Design review of a helical minibinder against RuvA

The target is the Holliday junction branch migration complex subunit RuvA from an unclassified Chloroflexota bacterium, possibly one domain of it: MPREASGSRSRGHFVIARVSGEVIARANDHVVVDVRGVGYKVFVPRHPAGDIVQLHTHHVVREDAQQLYGFETREELALFEMLIGVSGVGPKAAMSILSVARPAQVAAAIASGDVAALSRAPGVGKKTAERLIVDLKSKVSRGGPEREPMGVVIDDEAAAALQALGYSASEALAALRGVPPVGAASTEERVTSALRAAGRTAVAGR

The starting design is an 81-residue minibinder with three helices: SDEEDDEELSEEEKERLLRMLNEVMRARYRRMMALAKSPEERRERRERHRIALRLLTAMVKRLMARGKRKEILELLEALAQ

This is the structural model for those sequences.
Amino acid sequence: MPREASGSRSRGHFVIARVSGEVIARANDHVVVDVRGVGYKVFVPRHPAGDIVQLHTHHVVREDAQQLYGFETREELALFEMLIGVSGVGPKAAMSILSVARPAQVAAAIASGDVAALSRAPGVGKKTAERLIVDLKSKVSRGGPEREPMGVVIDDEAAAALQALGYSASEALAALRGVPPVGAASTEERVTSALRAAGRTAVAGR
Amino acid sequence: SDEEDDEELSEEEKERLLRMLNEVMRARYRRMMALAKSPEERRERRERHRIALRLLTAMVKRLMARGKRKEILELLEALAQ
């Protein structure tokens, strides 16, 4: 019986937050990532484009199961965790939604009450879409169009590096707008391209 | 047919590339600190520099493990701008 699990800092609780390695197997709903000789089965909403991946993970540890759900961006992970927090919405439904829509599109559909948009996800019916809207609409609408739904900045490793280098959040976003997204280019390539773009705009005050 | 050597980098080359990163980051640090207007801003910029150096060092090490010398040099050049 887990009594110390609610404490969150006790020993004997391991959370895998990220896996990085070579994709050595691909199945319909998961990949196997080789991490220094250990193959991790990671459920994904879409197969990564490349053979070398870095996935942010949601780690489910139960007495009868251990499962990893993996995402190319922290934004996708954050949305996945928000979706599965809704009663009646499990990992399969959340993964299905993320397989057909980007986080901003999902947030917009929830904010506007767009049942049809959410129901386009395989295995997500009208009842599930309506529950998502009811439970999450206030969360995504609280800040209006100018605020992020969860109030938490979703960290992209490239965006984090740019901000640490002294770019504002808006400057980092602008520099990354013109580069390939996570999954289509490495973090290193994205940072290099973004720095070149930022340098061409002659950012004052650097 | 690339002219650069994509085979494993020697330990000497890895050390040289990391020294180059530190030199570029030190120059950026001096510029960032020169712009700080208060003790609070100075502390914030110092912390950001520490984070940036950790992130960029990790990136350069990943590229070194894959023998990507050209990509490392491109990143360093972009940082130097």

The site lies near the target's C-terminus. One helical stretch presents Glu157, Ala160, Ala161, Ala164 and Leu165, followed by a loop at Gly166. Another presents Glu188, Glu189, Val191, Thr192 and Leu195, and the chain ends at Arg206. The surface thus combines small and hydrophobic side chains with acidic ones. All structures and effects here come from a prediction model, not from measurement, and real binding may differ.

Each step is made on the current lead, initially the starting design, and compared with it. Substitutions always refer to the binder.

The first step is L55V. Leu55, on the binder's second helix, rests against the target's Ala160 and Ala161. The variant is predicted to bind more weakly and is set aside. The model cannot place it reliably, so its contacts are unknown. Alanines offer little protruding surface, and valine may be too short to reach them.

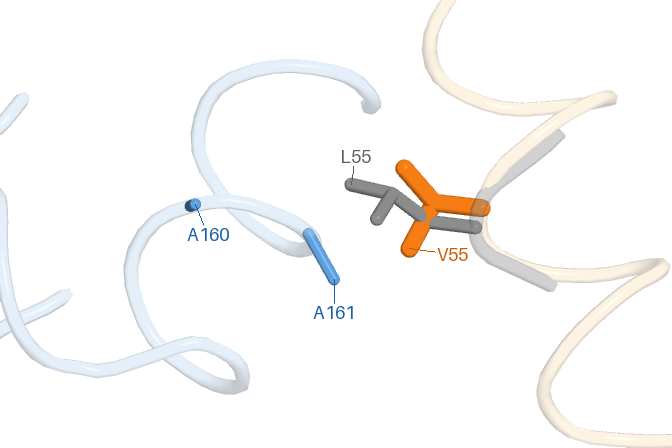
L55V beside the target's Ala160 and Ala161, with the old side chain in gray, the new one in orange and target residues in blue. Here and below, any dashes link polar atoms that lie close in one sampled model; the description keeps to bonds found in a majority of the models.

A78F changes an alanine on the third helix that sits against the target's Leu195. Predicted affinity falls sharply, and no dependable binding arrangement emerges. The two helices probably approach too closely here to accommodate an aromatic ring.

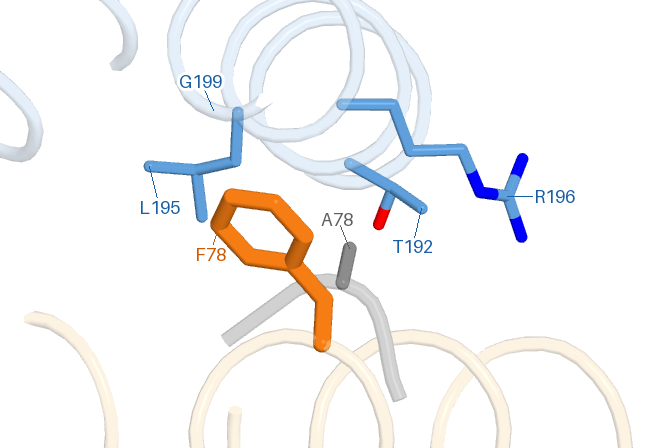
A78F with the target's Thr192, Leu195, Arg196 and Gly199.

L75I alters a third-helix leucine that only grazes the target's Val191, Thr192 and Leu195. This substitution is expected to hurt badly, and the placement of the binder becomes uncertain. Such light contacts do not explain the loss. Isoleucine branches closer to the backbone than leucine, which could disturb the helix or its fit within the binder.

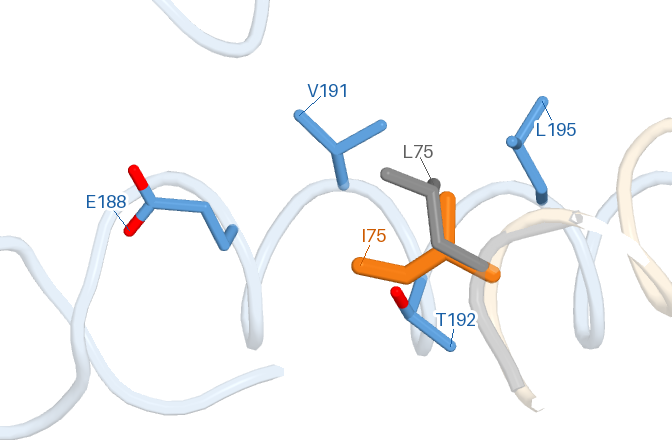
L75I, overlaid on the earlier design's pose, with the target's Glu188, Val191, Thr192 and Leu195.

R28M is on the first helix, where Arg28 lies against the target's Leu165 and hydrogen bonds to its backbone. The change is predicted to be tolerated, with no real gain, so the starting design remains the current lead. Methionine keeps the side-chain contact and gives up the hydrogen bond, suggesting that this bond is dispensable.

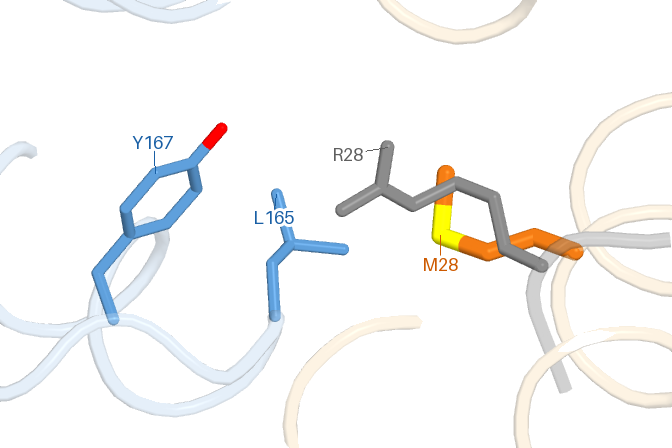
R28M near the target's Leu165 and Tyr167.

L56F replaces a second-helix leucine that touches the target's Leu165. The variant is predicted to bind more tightly and becomes the current lead. Phe56 retains Leu165 and also reaches Ala161 and Val191, while the binder's Arg48 picks up the target's Gly166. The ring likely fills hydrophobic space between the two target helices that leucine leaves open.

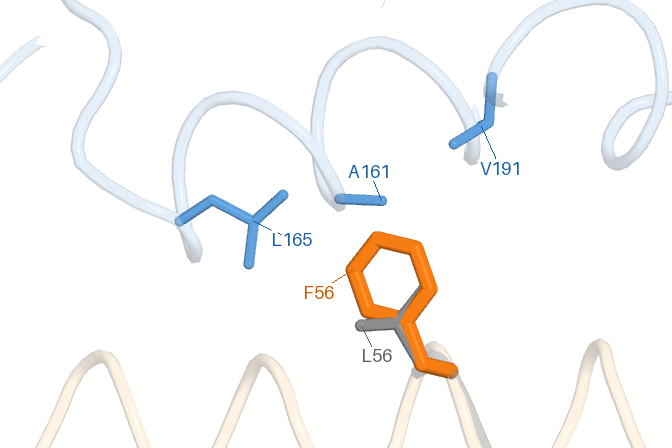
L56F with the target's Ala161, Leu165 and Val191, the old binder overlaid on the new pose.

R45Q concerns a second-helix arginine with no persistent target contact. Predicted affinity is essentially unchanged, and the substitution is not kept. Glutamine makes no lasting contact either, consistent with a position that contributes little in this arrangement.

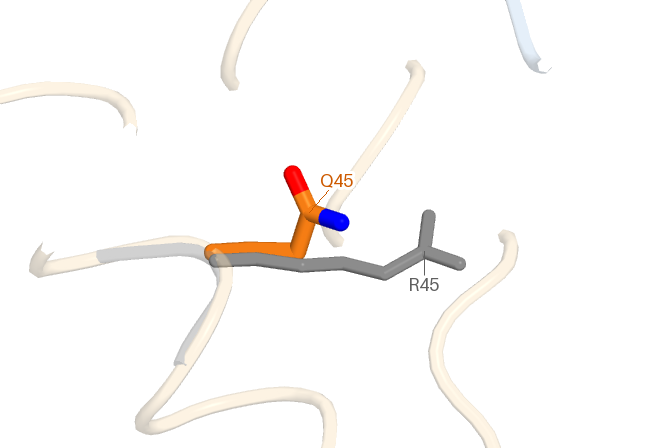
R45Q, the old binder overlaid on the new pose, with no target residue near enough to draw.

L63Q changes a second-helix leucine that leans on the target's Glu188. It underperforms in silico and is dropped. Gln63 still touches Glu188 and even adds a hydrogen bond to it. A hydrogen bond that competes with water may be worth less than leucine's fit against the nonpolar stem of the glutamate.

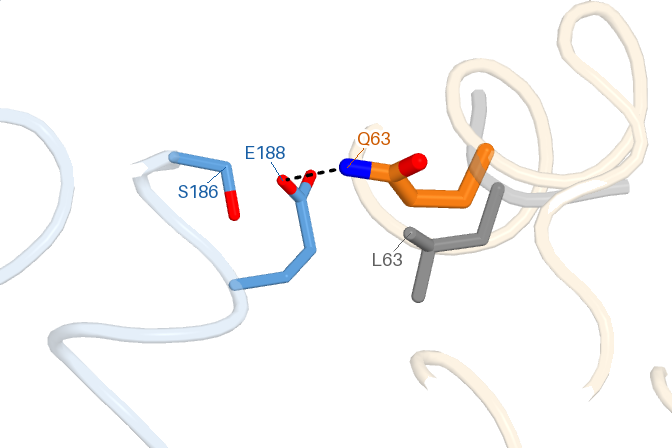
L63Q beside the target's Ser186 and Glu188.

The next step is E47H+R62K+A78V. On the second helix, Glu47 has no regular target partner and Arg62 forms salt bridges with the target's Glu157 and Glu188; Ala78 meets Leu195. The combination is predicted to be severely damaging. His47 makes no lasting contact, Lys62 keeps only the Glu188 bridge, and Val78 merely brushes Leu195 and Arg206. The binder shifts: its Ile51 and Ala52 leave Ala164, its Arg48 trades Gly166 for Ala160 and Gln163, and its Met32 meets Gly166. Lysine's smaller charged group and crowding by valine are both plausible causes, but this step cannot separate them.

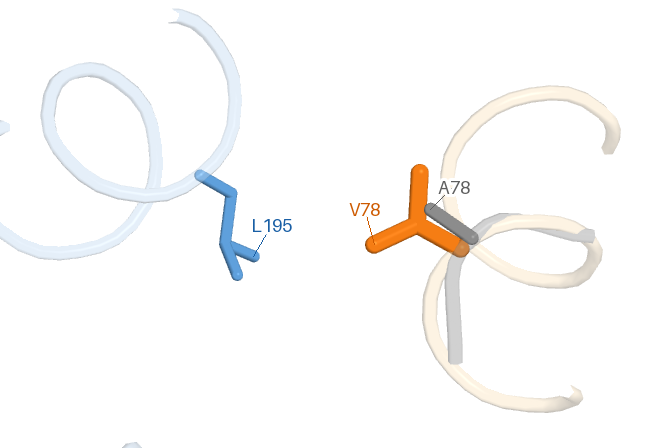
A78V against the target's Leu195, the old binder overlaid on the new pose.

E71K reverses a charge on the third helix, where Glu71 sits close to the target's likewise negative Glu189. Predicted affinity rises, and the current lead now carries both L56F and E71K. Lys71 forms a salt bridge with Glu189, so the gain probably comes from turning repulsion into attraction.

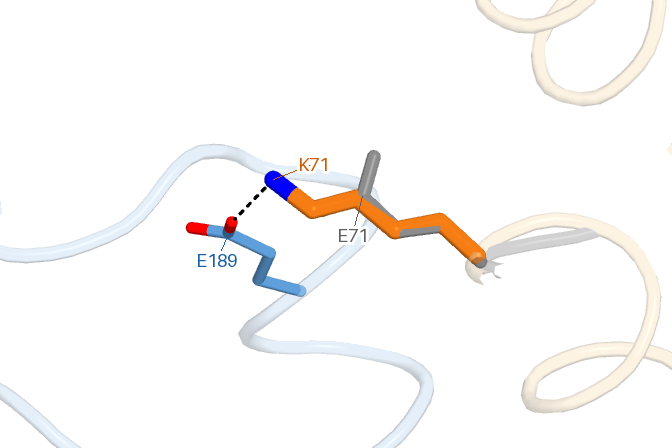
E71K facing the target's Glu189, the old binder overlaid on the new pose.

M32S+R54Y+L55M spans the first two helices. Met32 lightly touches the target's Leu165, Arg54 skims the target's Gly50, and Leu55 covers Ala160 and Ala161. This variant outperforms the current lead in silico, and all three substitutions are carried forward. In a shifted pose, Ser32 just reaches Arg206, Tyr54 has no stable target partner, and Met55 adds Glu157 to the two alanines. A benefit from methionine's length would agree with the result for the shorter valine, although no substitution here is tested alone.

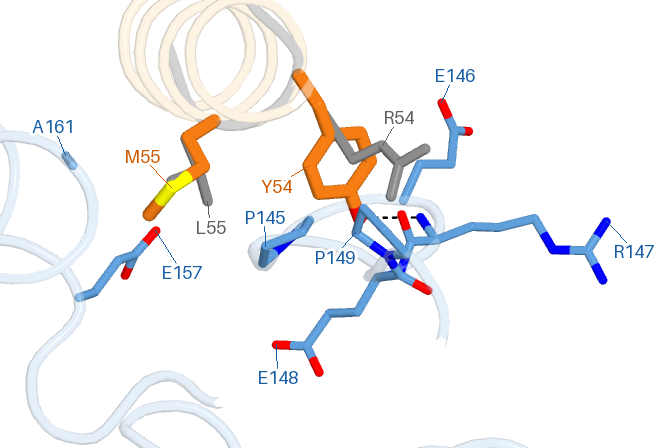
L55M and R54Y with the target's Pro145 to Pro149, Glu157 and Ala161, the old binder overlaid on the new pose.

In R31E+E74Y+A78R, the first-helix Arg31 starts without a consistent target contact. On the third helix, Glu74 is at the fringe of the target's Thr192 and Arg196, and Ala78 abuts Leu195. The set is expected to hurt greatly, and the model finds no trustworthy placement for it. Arginine at position 78 fits the earlier suspicion of crowding, though the other two changes may contribute.

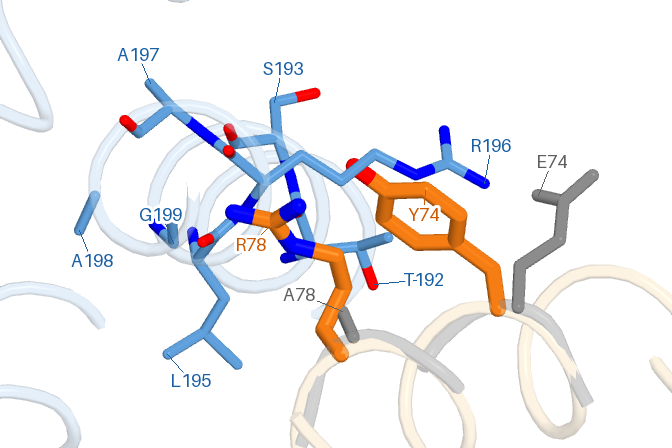
A78R and E74Y, overlaid on the earlier design's pose, along the target's helix from Thr192 to Gly199.

I51V+A52L+L63M lies entirely on the second helix. Ile51 and Ala52 both contact the target's Ala164, and Leu63 contacts Glu188. The variant is predicted to bind far more weakly and is discarded. Its position on the target is unresolved, leaving the cause open. Leucine may be too large for position 52, while the changes at 51 and 63 could each loosen an existing fit.

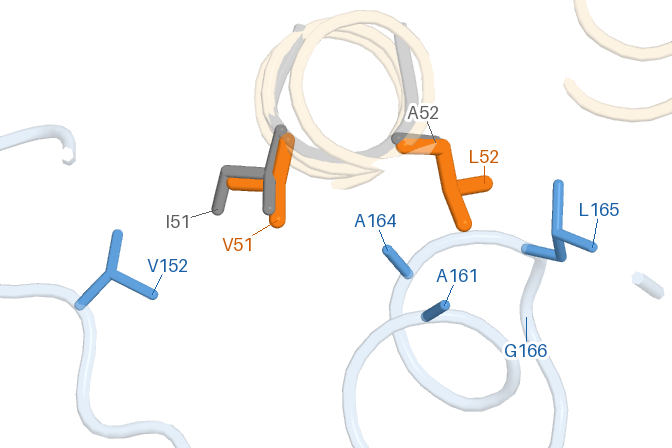
A52L and I51V, overlaid on the earlier design's pose, near the target's Ala161, Ala164, Leu165 and Gly166.

S32F revisits the first-helix serine that has only a glancing contact with the target's Arg206. It performs about as well as the current lead in silico, and serine stays. The pose moves and Phe32 settles against Gly166. This position seems to accept very different sizes, and the added contact brings no evident return.

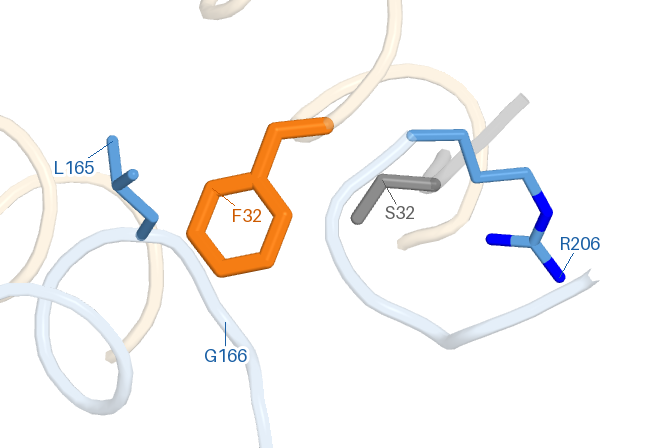
S32F with the target's Leu165, Gly166 and Arg206.

L35V+A78G+L79Y touches the first and third helices. Leu35 grazes the target's Arg206, Ala78 meets Leu195, and Leu79 spans Leu165 and Leu195. Predicted affinity drops steeply, so the current lead stands. Val35 has no steady partner, Gly78 hardly reaches Leu195, and Tyr79 retains only Leu165. As the binder shifts, its Met25 loses Leu165, although its Arg28 regains the backbone hydrogen bond there. Uncovering Leu195 is a likely cost, and glycine may also weaken the helix, but the individual effects are unknown.

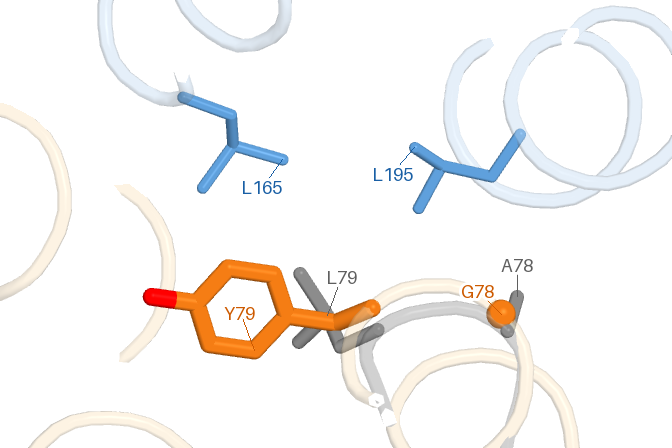
L79Y and A78G with the target's Leu165 and Leu195, the old binder overlaid on the new pose.

Q81K changes the binder's terminal glutamine, which faintly touches the target's Gly199. It is predicted to be tolerated without benefit and is not adopted. The pose shifts and Lys81 finds no lasting partner, so this end of the binder probably matters little.

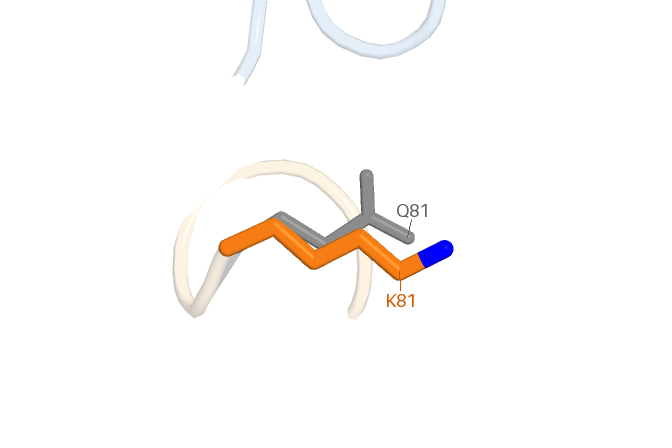
Q81K, the old binder overlaid on the new pose, with no target residue close enough to show.

The best design overall carries M32S+R54Y+L55M+L56F+E71K. It far outperforms the starting design in silico, and its interface is modelled with confidence: SDEEDDEELSEEEKERLLRMLNEVMRARYRRSMALAKSPEERRERRERHRIALYMFTAMVKRLMARGKRKKILELLEALAQ

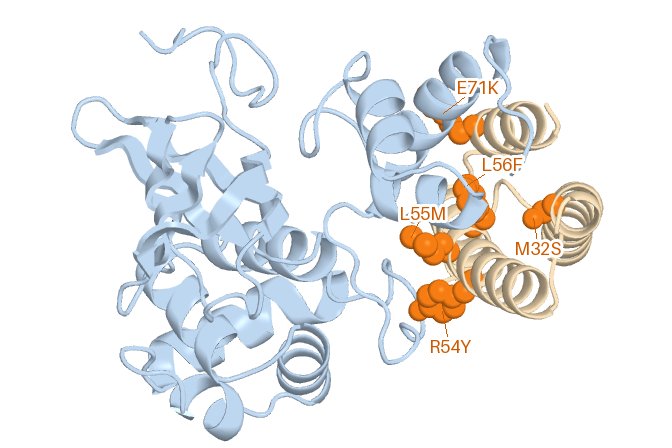
The whole final complex, with the target in pale blue, the binder in pale orange and side chains that differ from the start as orange spheres.

For this target, the predictions favor a closely fitted hydrophobic center. Phenylalanine at binder position 56 joins the target's Ala161, Leu165 and Val191. The binder's Met25, Arg28 and Leu79 also cover Leu165, and its Met59 meets Glu188 and Val191. Position 55 appears to need a long nonpolar side chain over Ala160 and Ala161, while Ile51 and Ala52 sit against the target's Ala164. Beside the center, the predictions favor positive charge facing the target's glutamates: Lys71 toward Glu189, and Arg62 between Glu157 and Glu188.

The predictions also favor keeping leucine at binder positions 63 and 75 and alanine at 78. Every variant that replaces Ala78, with a larger or smaller residue, fares much worse, though only phenylalanine is tested alone. The things to avoid are bulk against the target's Leu195, an acidic side chain facing its Glu189, early-branching residues at binder positions 55 and 75, and trading Leu63 for a hydrogen bond.